Designing a nanobody against ribosomal protein S20

How does a binder grip a helical surface where long, flexible, positively charged side chains lie among polar and greasy ones? It has to cover the greasy groups while leaving the others in contact with water or a suitable partner. That is the problem posed by 30S ribosomal protein S20 from Rubrivirga.

Target sequence: MPQHKSAAKRVRQDAKRRLRNRYQKVRLRTLVKEIQSETDPADAQAKLNAAKAQIDRLAGRRVVHPNTAARVKSQLERHVQTLG

Starting nanobody sequence: DVQLVESGGGLVQAGGSLGLSCAASGTDFIPLSAGWYRQAPGKQREMVATSYSSGRTKYADSAKGRFTISRDNAKNTVYLQMNSLKPEDTAVYYCNYEAINLDPKGGNYWGQGTQVTVSS

The two are predicted to dock like this:
Amino acid sequence: MPQHKSAAKRVRQDAKRRLRNRYQKVRLRTLVKEIQSETDPADAQAKLNAAKAQIDRLAGRRVVHPNTAARVKSQLERHVQTLG
Amino acid sequence: DVQLVESGGGLVQAGGSLGLSCAASGTDFIPLSAGWYRQAPGKQREMVATSYSSGRTKYADSAKGRFTISRDNAKNTVYLQMNSLKPEDTAVYYCNYEAINLDPKGGNYWGQGTQVTVSS
């Protein structure tokens, strides 16, 4: 039954996608923690730039909502400003 | 769900001291900032002290030299030690946490408030 094979494929693909998305969110949380622990403003800015690029990528892939992405970028920017 | 539980409020005579604490639960985020605000009857809520995850602190002019903010990240708790209290410090004190999370609702959390009353 072609319909059953397509349904099984979708279930397996959805599970793989959910795992990949969870991993990307864990990576983002790790980047956030690394920025928060950084004391040098120049190094923190470099990490911030990398984190903003990753946040934009996740928003473009709908892993995170665009409004959440904007908020998180703004929060990180303000944090790095407190190091200066 | 993030919950903030304040404690330590009460009645104290002018010149006295009082320690406030605020424990956060329901999150594994390190807060970007944790702090204390207050609101006296008929006045707007105002910042009293803020502790940033960078290690910086900020105090309102009215609190400088008398109040000390500190935090224990292992316990997700922020403290406000208030010394040399004046009747003008009478207010409801609220703790505030700002944290990064991926929840669309999240980021800025408030406690229920604790009353501080300073009698002359």

All structures and outcomes here are a structural model's predictions, plausible but untested by experiment. Residues are numbered sequentially along each chain, without an antibody numbering scheme. Each variant makes one swap in a binding loop (CDR1, CDR2 or CDR3) of the best design so far and is compared with that design.

Problem: What does L102H do in the nanobody's CDR3?

Solution: It is predicted to impair binding and is dropped. Leu102 rests against the target's Lys25, Leu28 and Arg29, whereas the histidine variant has no reliably modelled position on the target. A polar ring may be a poor match for that leucine and the hydrocarbon stems of the charged residues, but there are no dependable new contacts to confirm this.

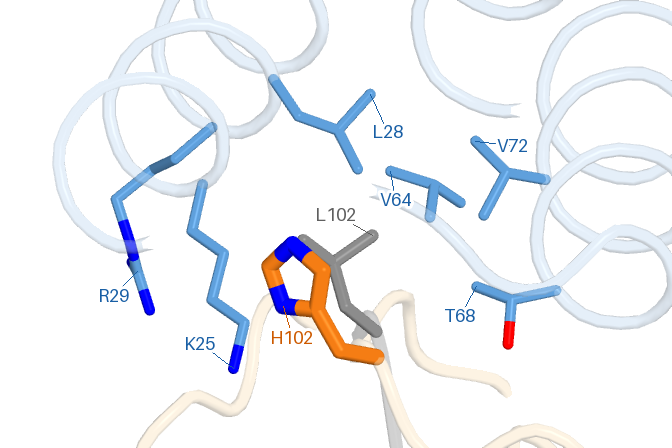
L102H near the target's Lys25, Leu28 and Arg29, with the old side chain gray, the new one orange and target residues blue. Dashes in these pictures mark polar contacts in a single prediction; the text follows the consensus of the predictions, so the two can differ.

Problem: How does F29E, which puts an acid in CDR1, fare?

Solution: Predicted binding is essentially unchanged, so Phe29 stays. The phenylalanine has no consistent contact with the target, and glutamate only grazes the target's Arg29. Opposite charges are close, but no salt bridge forms.

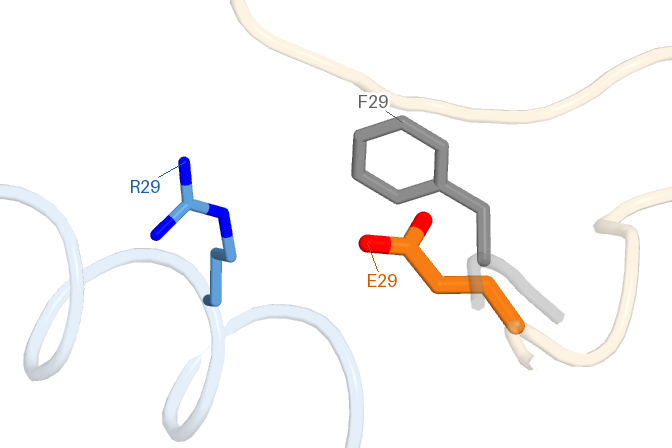
F29E beside the target's Arg29.

Problem: What follows from I30Y, one step along CDR1?

Solution: The variant performs about equally in silico and is not kept. Ile30 lies against the target's Lys33. Tyrosine reaches Arg29 and Val32 as well, and its backbone hydrogen-bonds to the target's Gln36. Broader contact alone evidently does not guarantee a gain.

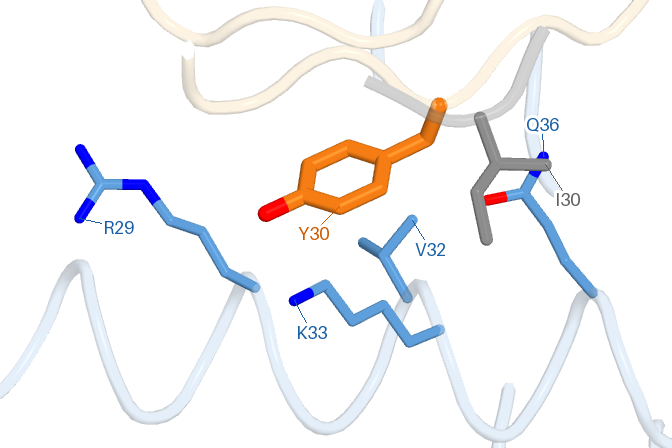
I30Y with the target's Arg29, Val32, Lys33 and Gln36.

Problem: What is the effect of A99V in CDR3?

Solution: The modelled interaction gets stronger, and Val99 is carried forward. Both residues make the same backbone hydrogen bond to the target's Gln75. The difference appears nearby, where the binder's Asn101 gains a side-chain hydrogen bond to the target's Arg71. Valine branches close to the backbone and restricts its motion, so it may steady the loop in a useful shape.

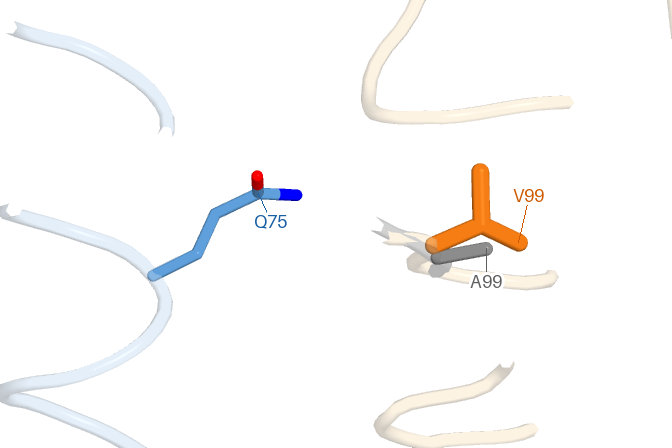
A99V next to the target's Gln75.

Problem: What happens when G106E gives a CDR3 glycine a charged side chain?

Solution: The modelled interaction holds level, and Gly106 remains. Glycine and glutamate alike merely brush the target's Arg71. The binder's Asn101 loses its side-chain bond to that arginine, while its Ser53 and Arg56 gain contacts with the target's Gln36 and Thr82, respectively. These changes may cancel out.

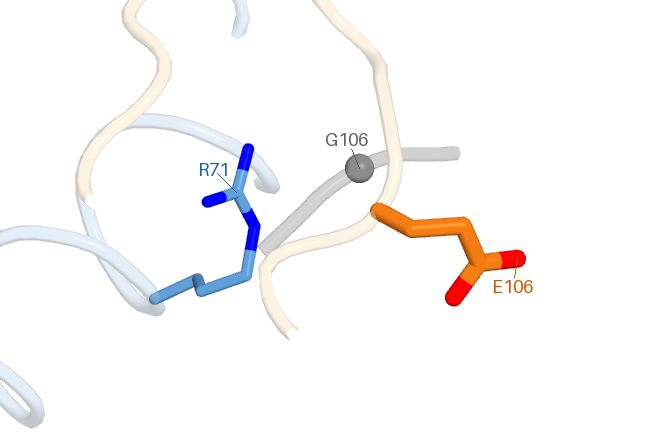
G106E near the target's Arg71.

Problem: And what about G106Y at the same position?

Solution: This variant underperforms in silico and is set aside. Tyrosine gives up glycine's faint touch on the target's Arg71 and finds no lasting partner. The binder's Arg56 again gains contact with the target's Thr82, and Asn101 again loses its side-chain bond, but now the binder's Glu98 and Val99 also lose contacts with the target's Gln75. The bulky ring may disturb CDR3 more than flexible glutamate does.

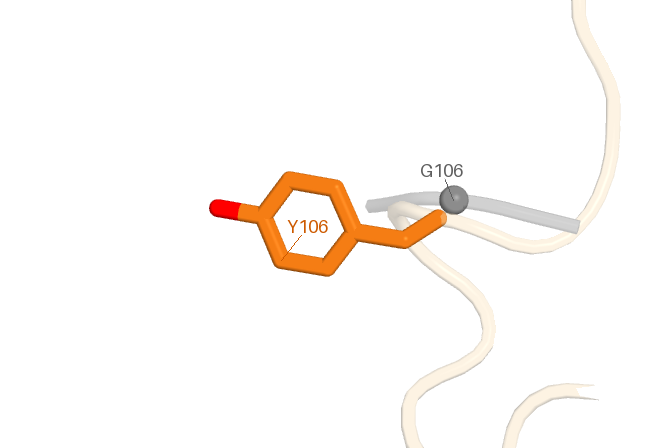
G106Y with the old binder laid onto the new pose and no target residue close enough to be drawn.

Problem: How does the design respond to N101S in CDR3?

Solution: The modelled interaction gets weaker, so Asn101 is retained. Asparagine holds the target's Arg71 through both backbone and side chain, while serine keeps only the backbone bond. Serine is probably too short to present an oxygen where the arginine can donate a hydrogen bond to it.

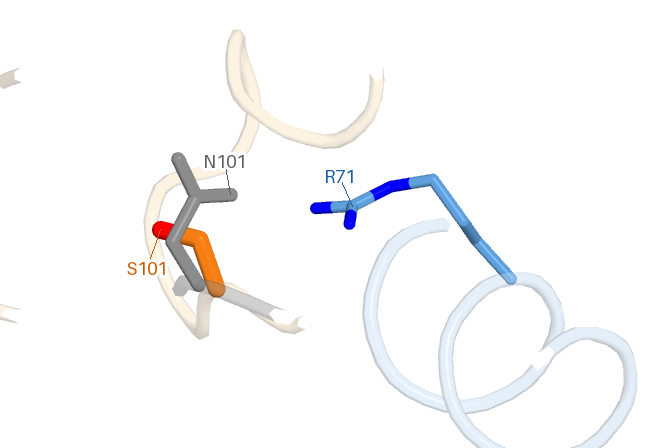
N101S with the target's Arg71.

Problem: What comes of I100M, a hydrophobic exchange in CDR3?

Solution: It is predicted to impair binding severely and is discarded. Ile100 nestles among the target's Val32, Val72, Gln75 and Leu76. Methionine leaves Val72 and reaches Gln36 instead. The binder also loses the Val99 bond to the target's Gln75, the Asn101 side-chain bond to Arg71 and the Tyr52 contact with Thr82. New contacts from the binder's Asp28 (a salt bridge to the target's Lys33) and Arg56 do not compensate. The longer, unbranched chain seems to fit this hollow poorly and unsettle its neighbors.

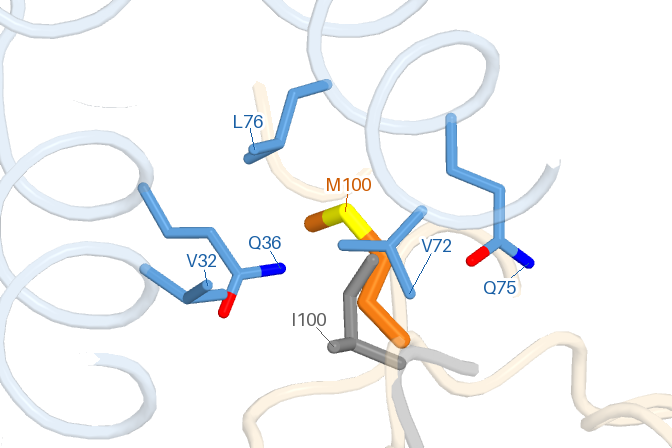
I100M among the target's Val32, Gln36, Val72, Gln75 and Leu76.

Problem: What does S53K change in CDR2?

Solution: Predicted binding scarcely moves, and Ser53 stays. Serine hydrogen-bonds to the target's Gln36 and His79, while lysine simply leans on Gln36. Those two bonds appear dispensable, perhaps because water can replace them.

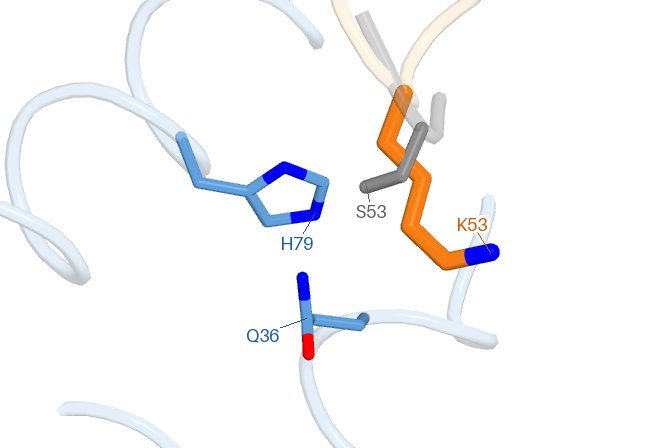
S53K with the target's Gln36 and His79.

Problem: What results from shortening a CDR1 side chain with L32V?

Solution: The two designs are about even in silico, and Leu32 is kept. Leucine sits against the target's Gln36, Gln75 and His79, whereas valine only skims the two glutamines. The contacts do not explain why this retreat costs nothing noticeable.

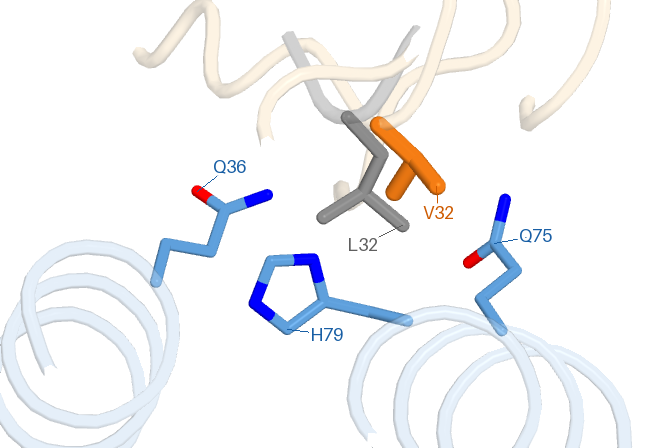
L32V near the target's Gln36, Gln75 and His79.

Problem: What happens when D103A removes a charge from CDR3?

Solution: The modelled interaction is much the same, so the swap is not adopted. Aspartate and alanine both hydrogen-bond to the target's Arg71 through the backbone. The acidic side chain makes no salt bridge there, which probably explains why it is not missed.

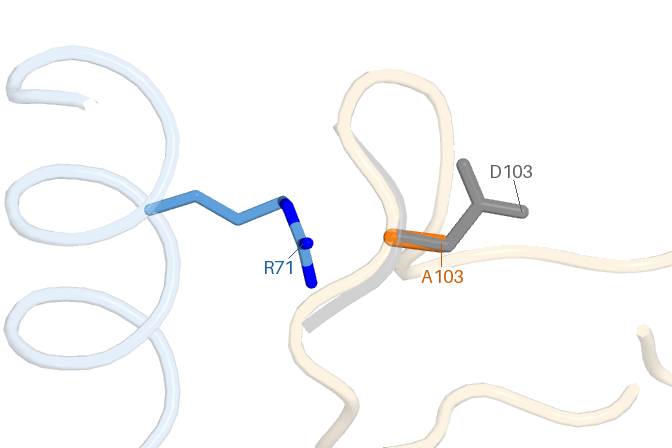
D103A beside the target's Arg71.

Problem: How does P31V in CDR1 compare?

Solution: It outperforms the best design so far in silico, and Val31 joins Val99. Proline and valine make the same backbone hydrogen bond to the target's Gln36, so the contacts offer no explanation. One possibility is that removing proline's ring lets CDR1 settle more comfortably.

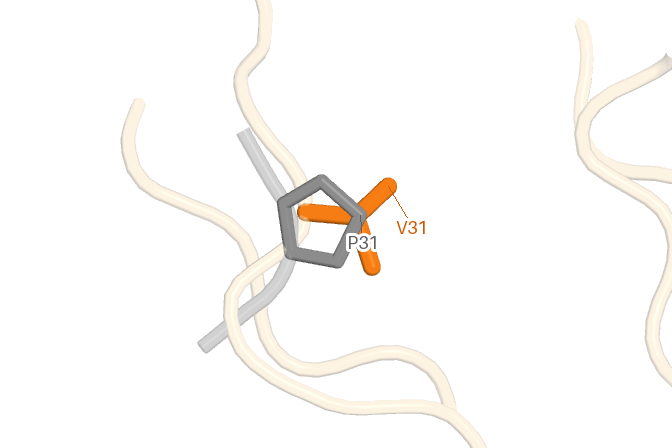
P31V, with no target residue close enough to be drawn.

Problem: Back in CDR2, what does S53L do?

Solution: The swap is predicted to impair binding and is left behind. In the current design serine rests against the target's Gln36, and leucine does too, so no lost contact accounts for the result. Since lysine was tolerated earlier, length alone is an unlikely cause. A branched, wholly greasy side chain may suit this polar spot less well.

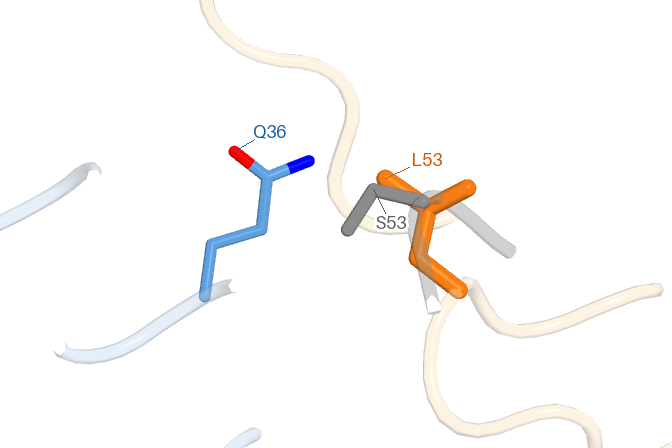
S53L against the target's Gln36.

Problem: What is the effect of L102I, which moves a branch point in CDR3?

Solution: Predicted binding stays about where it was, and Leu102 remains. Leucine now touches the target's Lys25 and Val64, while isoleucine shifts to Leu28. The binder's Ile30 and Ser53 also gain contacts with the target's Gln36. Taken with the histidine result, this suggests that aliphatic character matters here more than exact shape.

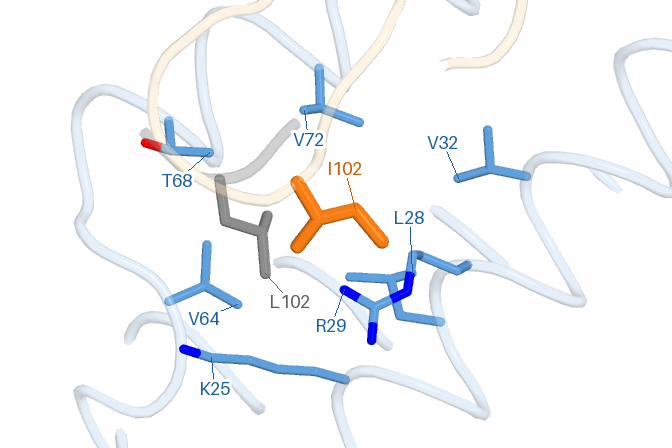
L102I with nearby target residues including Lys25, Leu28 and Val64.

Problem: How does I30W fare in CDR1?

Solution: It underperforms in silico and is not kept. Ile30 by now covers the target's Arg29, Val32 and Lys33. Tryptophan keeps the first two but loses Lys33, and the design falls behind despite a new salt bridge from the binder's Asp28 to the target's Arg29. Tyrosine was tolerated earlier and kept Lys33, so the double ring may exceed what this spot accommodates.

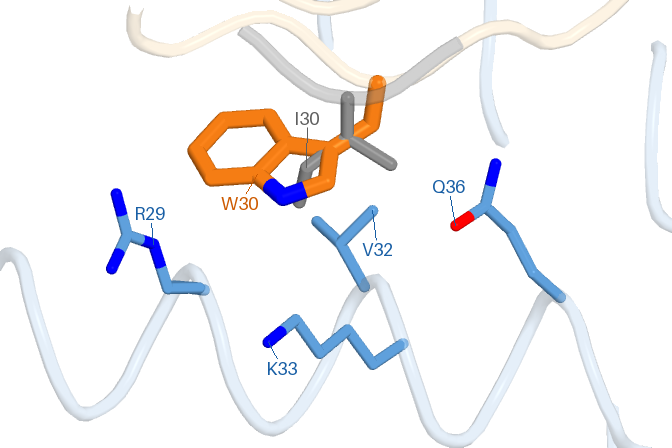
I30W with the target's Arg29, Val32, Lys33 and Gln36.

Problem: What does trimming one carbon with I100V do in CDR3?

Solution: It is predicted to improve binding, and Val100 is adopted. Valine keeps isoleucine's contacts with the target's Val32 and Val72 but releases Gln75 and Leu76. The binder's Leu32 now reaches the target's Leu76, and its Ile30 and Ser53 gain contacts with Gln36. A compact branched residue may let the other loops close in, which would also fit the poor showing of the longer methionine.

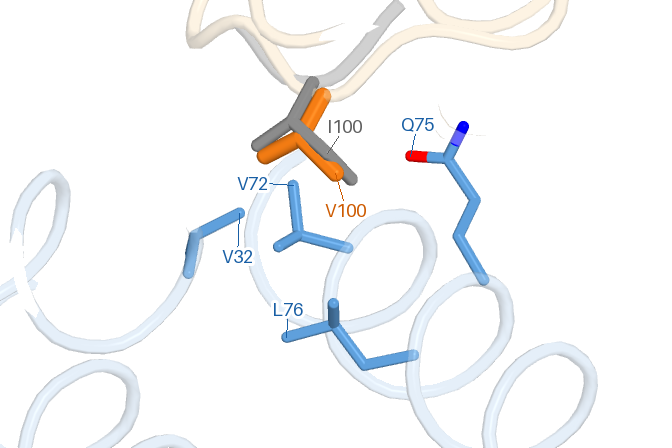
I100V among the target's Val32, Val72, Gln75 and Leu76.

The best design overall is P31V+A99V+I100V. It far outperforms the starting nanobody in silico, and its interface is predicted with confidence.

Final sequence: DVQLVESGGGLVQAGGSLGLSCAASGTDFIVLSAGWYRQAPGKQREMVATSYSSGRTKYADSAKGRFTISRDNAKNTVYLQMNSLKPEDTAVYYCNYEVVNLDPKGGNYWGQGTQVTVSS

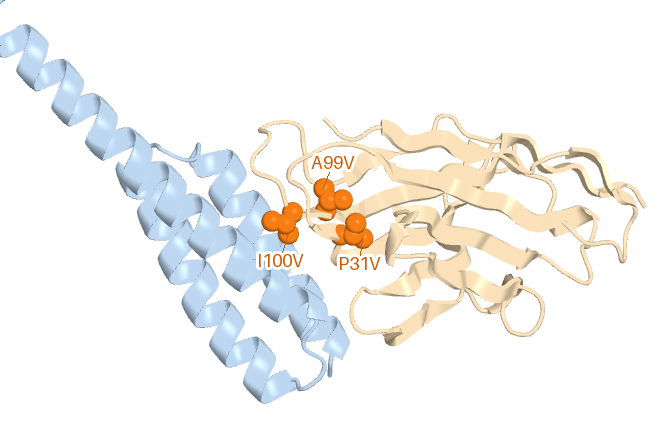
The whole final complex, with the target pale blue, the binder pale orange and the side chains that differ from the start as orange spheres.

What, then, does this target want? The predictions favor a compact, branched hydrophobic residue at binder position 100, best of those tried valine, against the target's Val32 and Val72. They favor leucine or isoleucine at 102, and asparagine at 101 to hydrogen-bond with the target's Arg71. Valine is preferred at binder positions 31 and 99, where the backbone bonds to the target's Gln36 and Gln75 and the side chain may help shape the loop.

Around this core, the binder's Ile30 covers the target's Arg29, Val32, Lys33 and Gln36, and position 53 accepts polar serine or lysine. The binder's Glu98 forms a salt bridge with the target's Arg78, and its Tyr52 and Arg56 meet Thr82, though these three were never swapped.

The predictions argue most strongly against methionine at binder position 100, and also against tryptophan at 30, leucine at 53, serine at 101, histidine at 102 and tyrosine at 106. Acids added at 29 or 106 bring no predicted gain despite the nearby target arginines. In the model, this surface rewards a close fit more than added bulk or charge.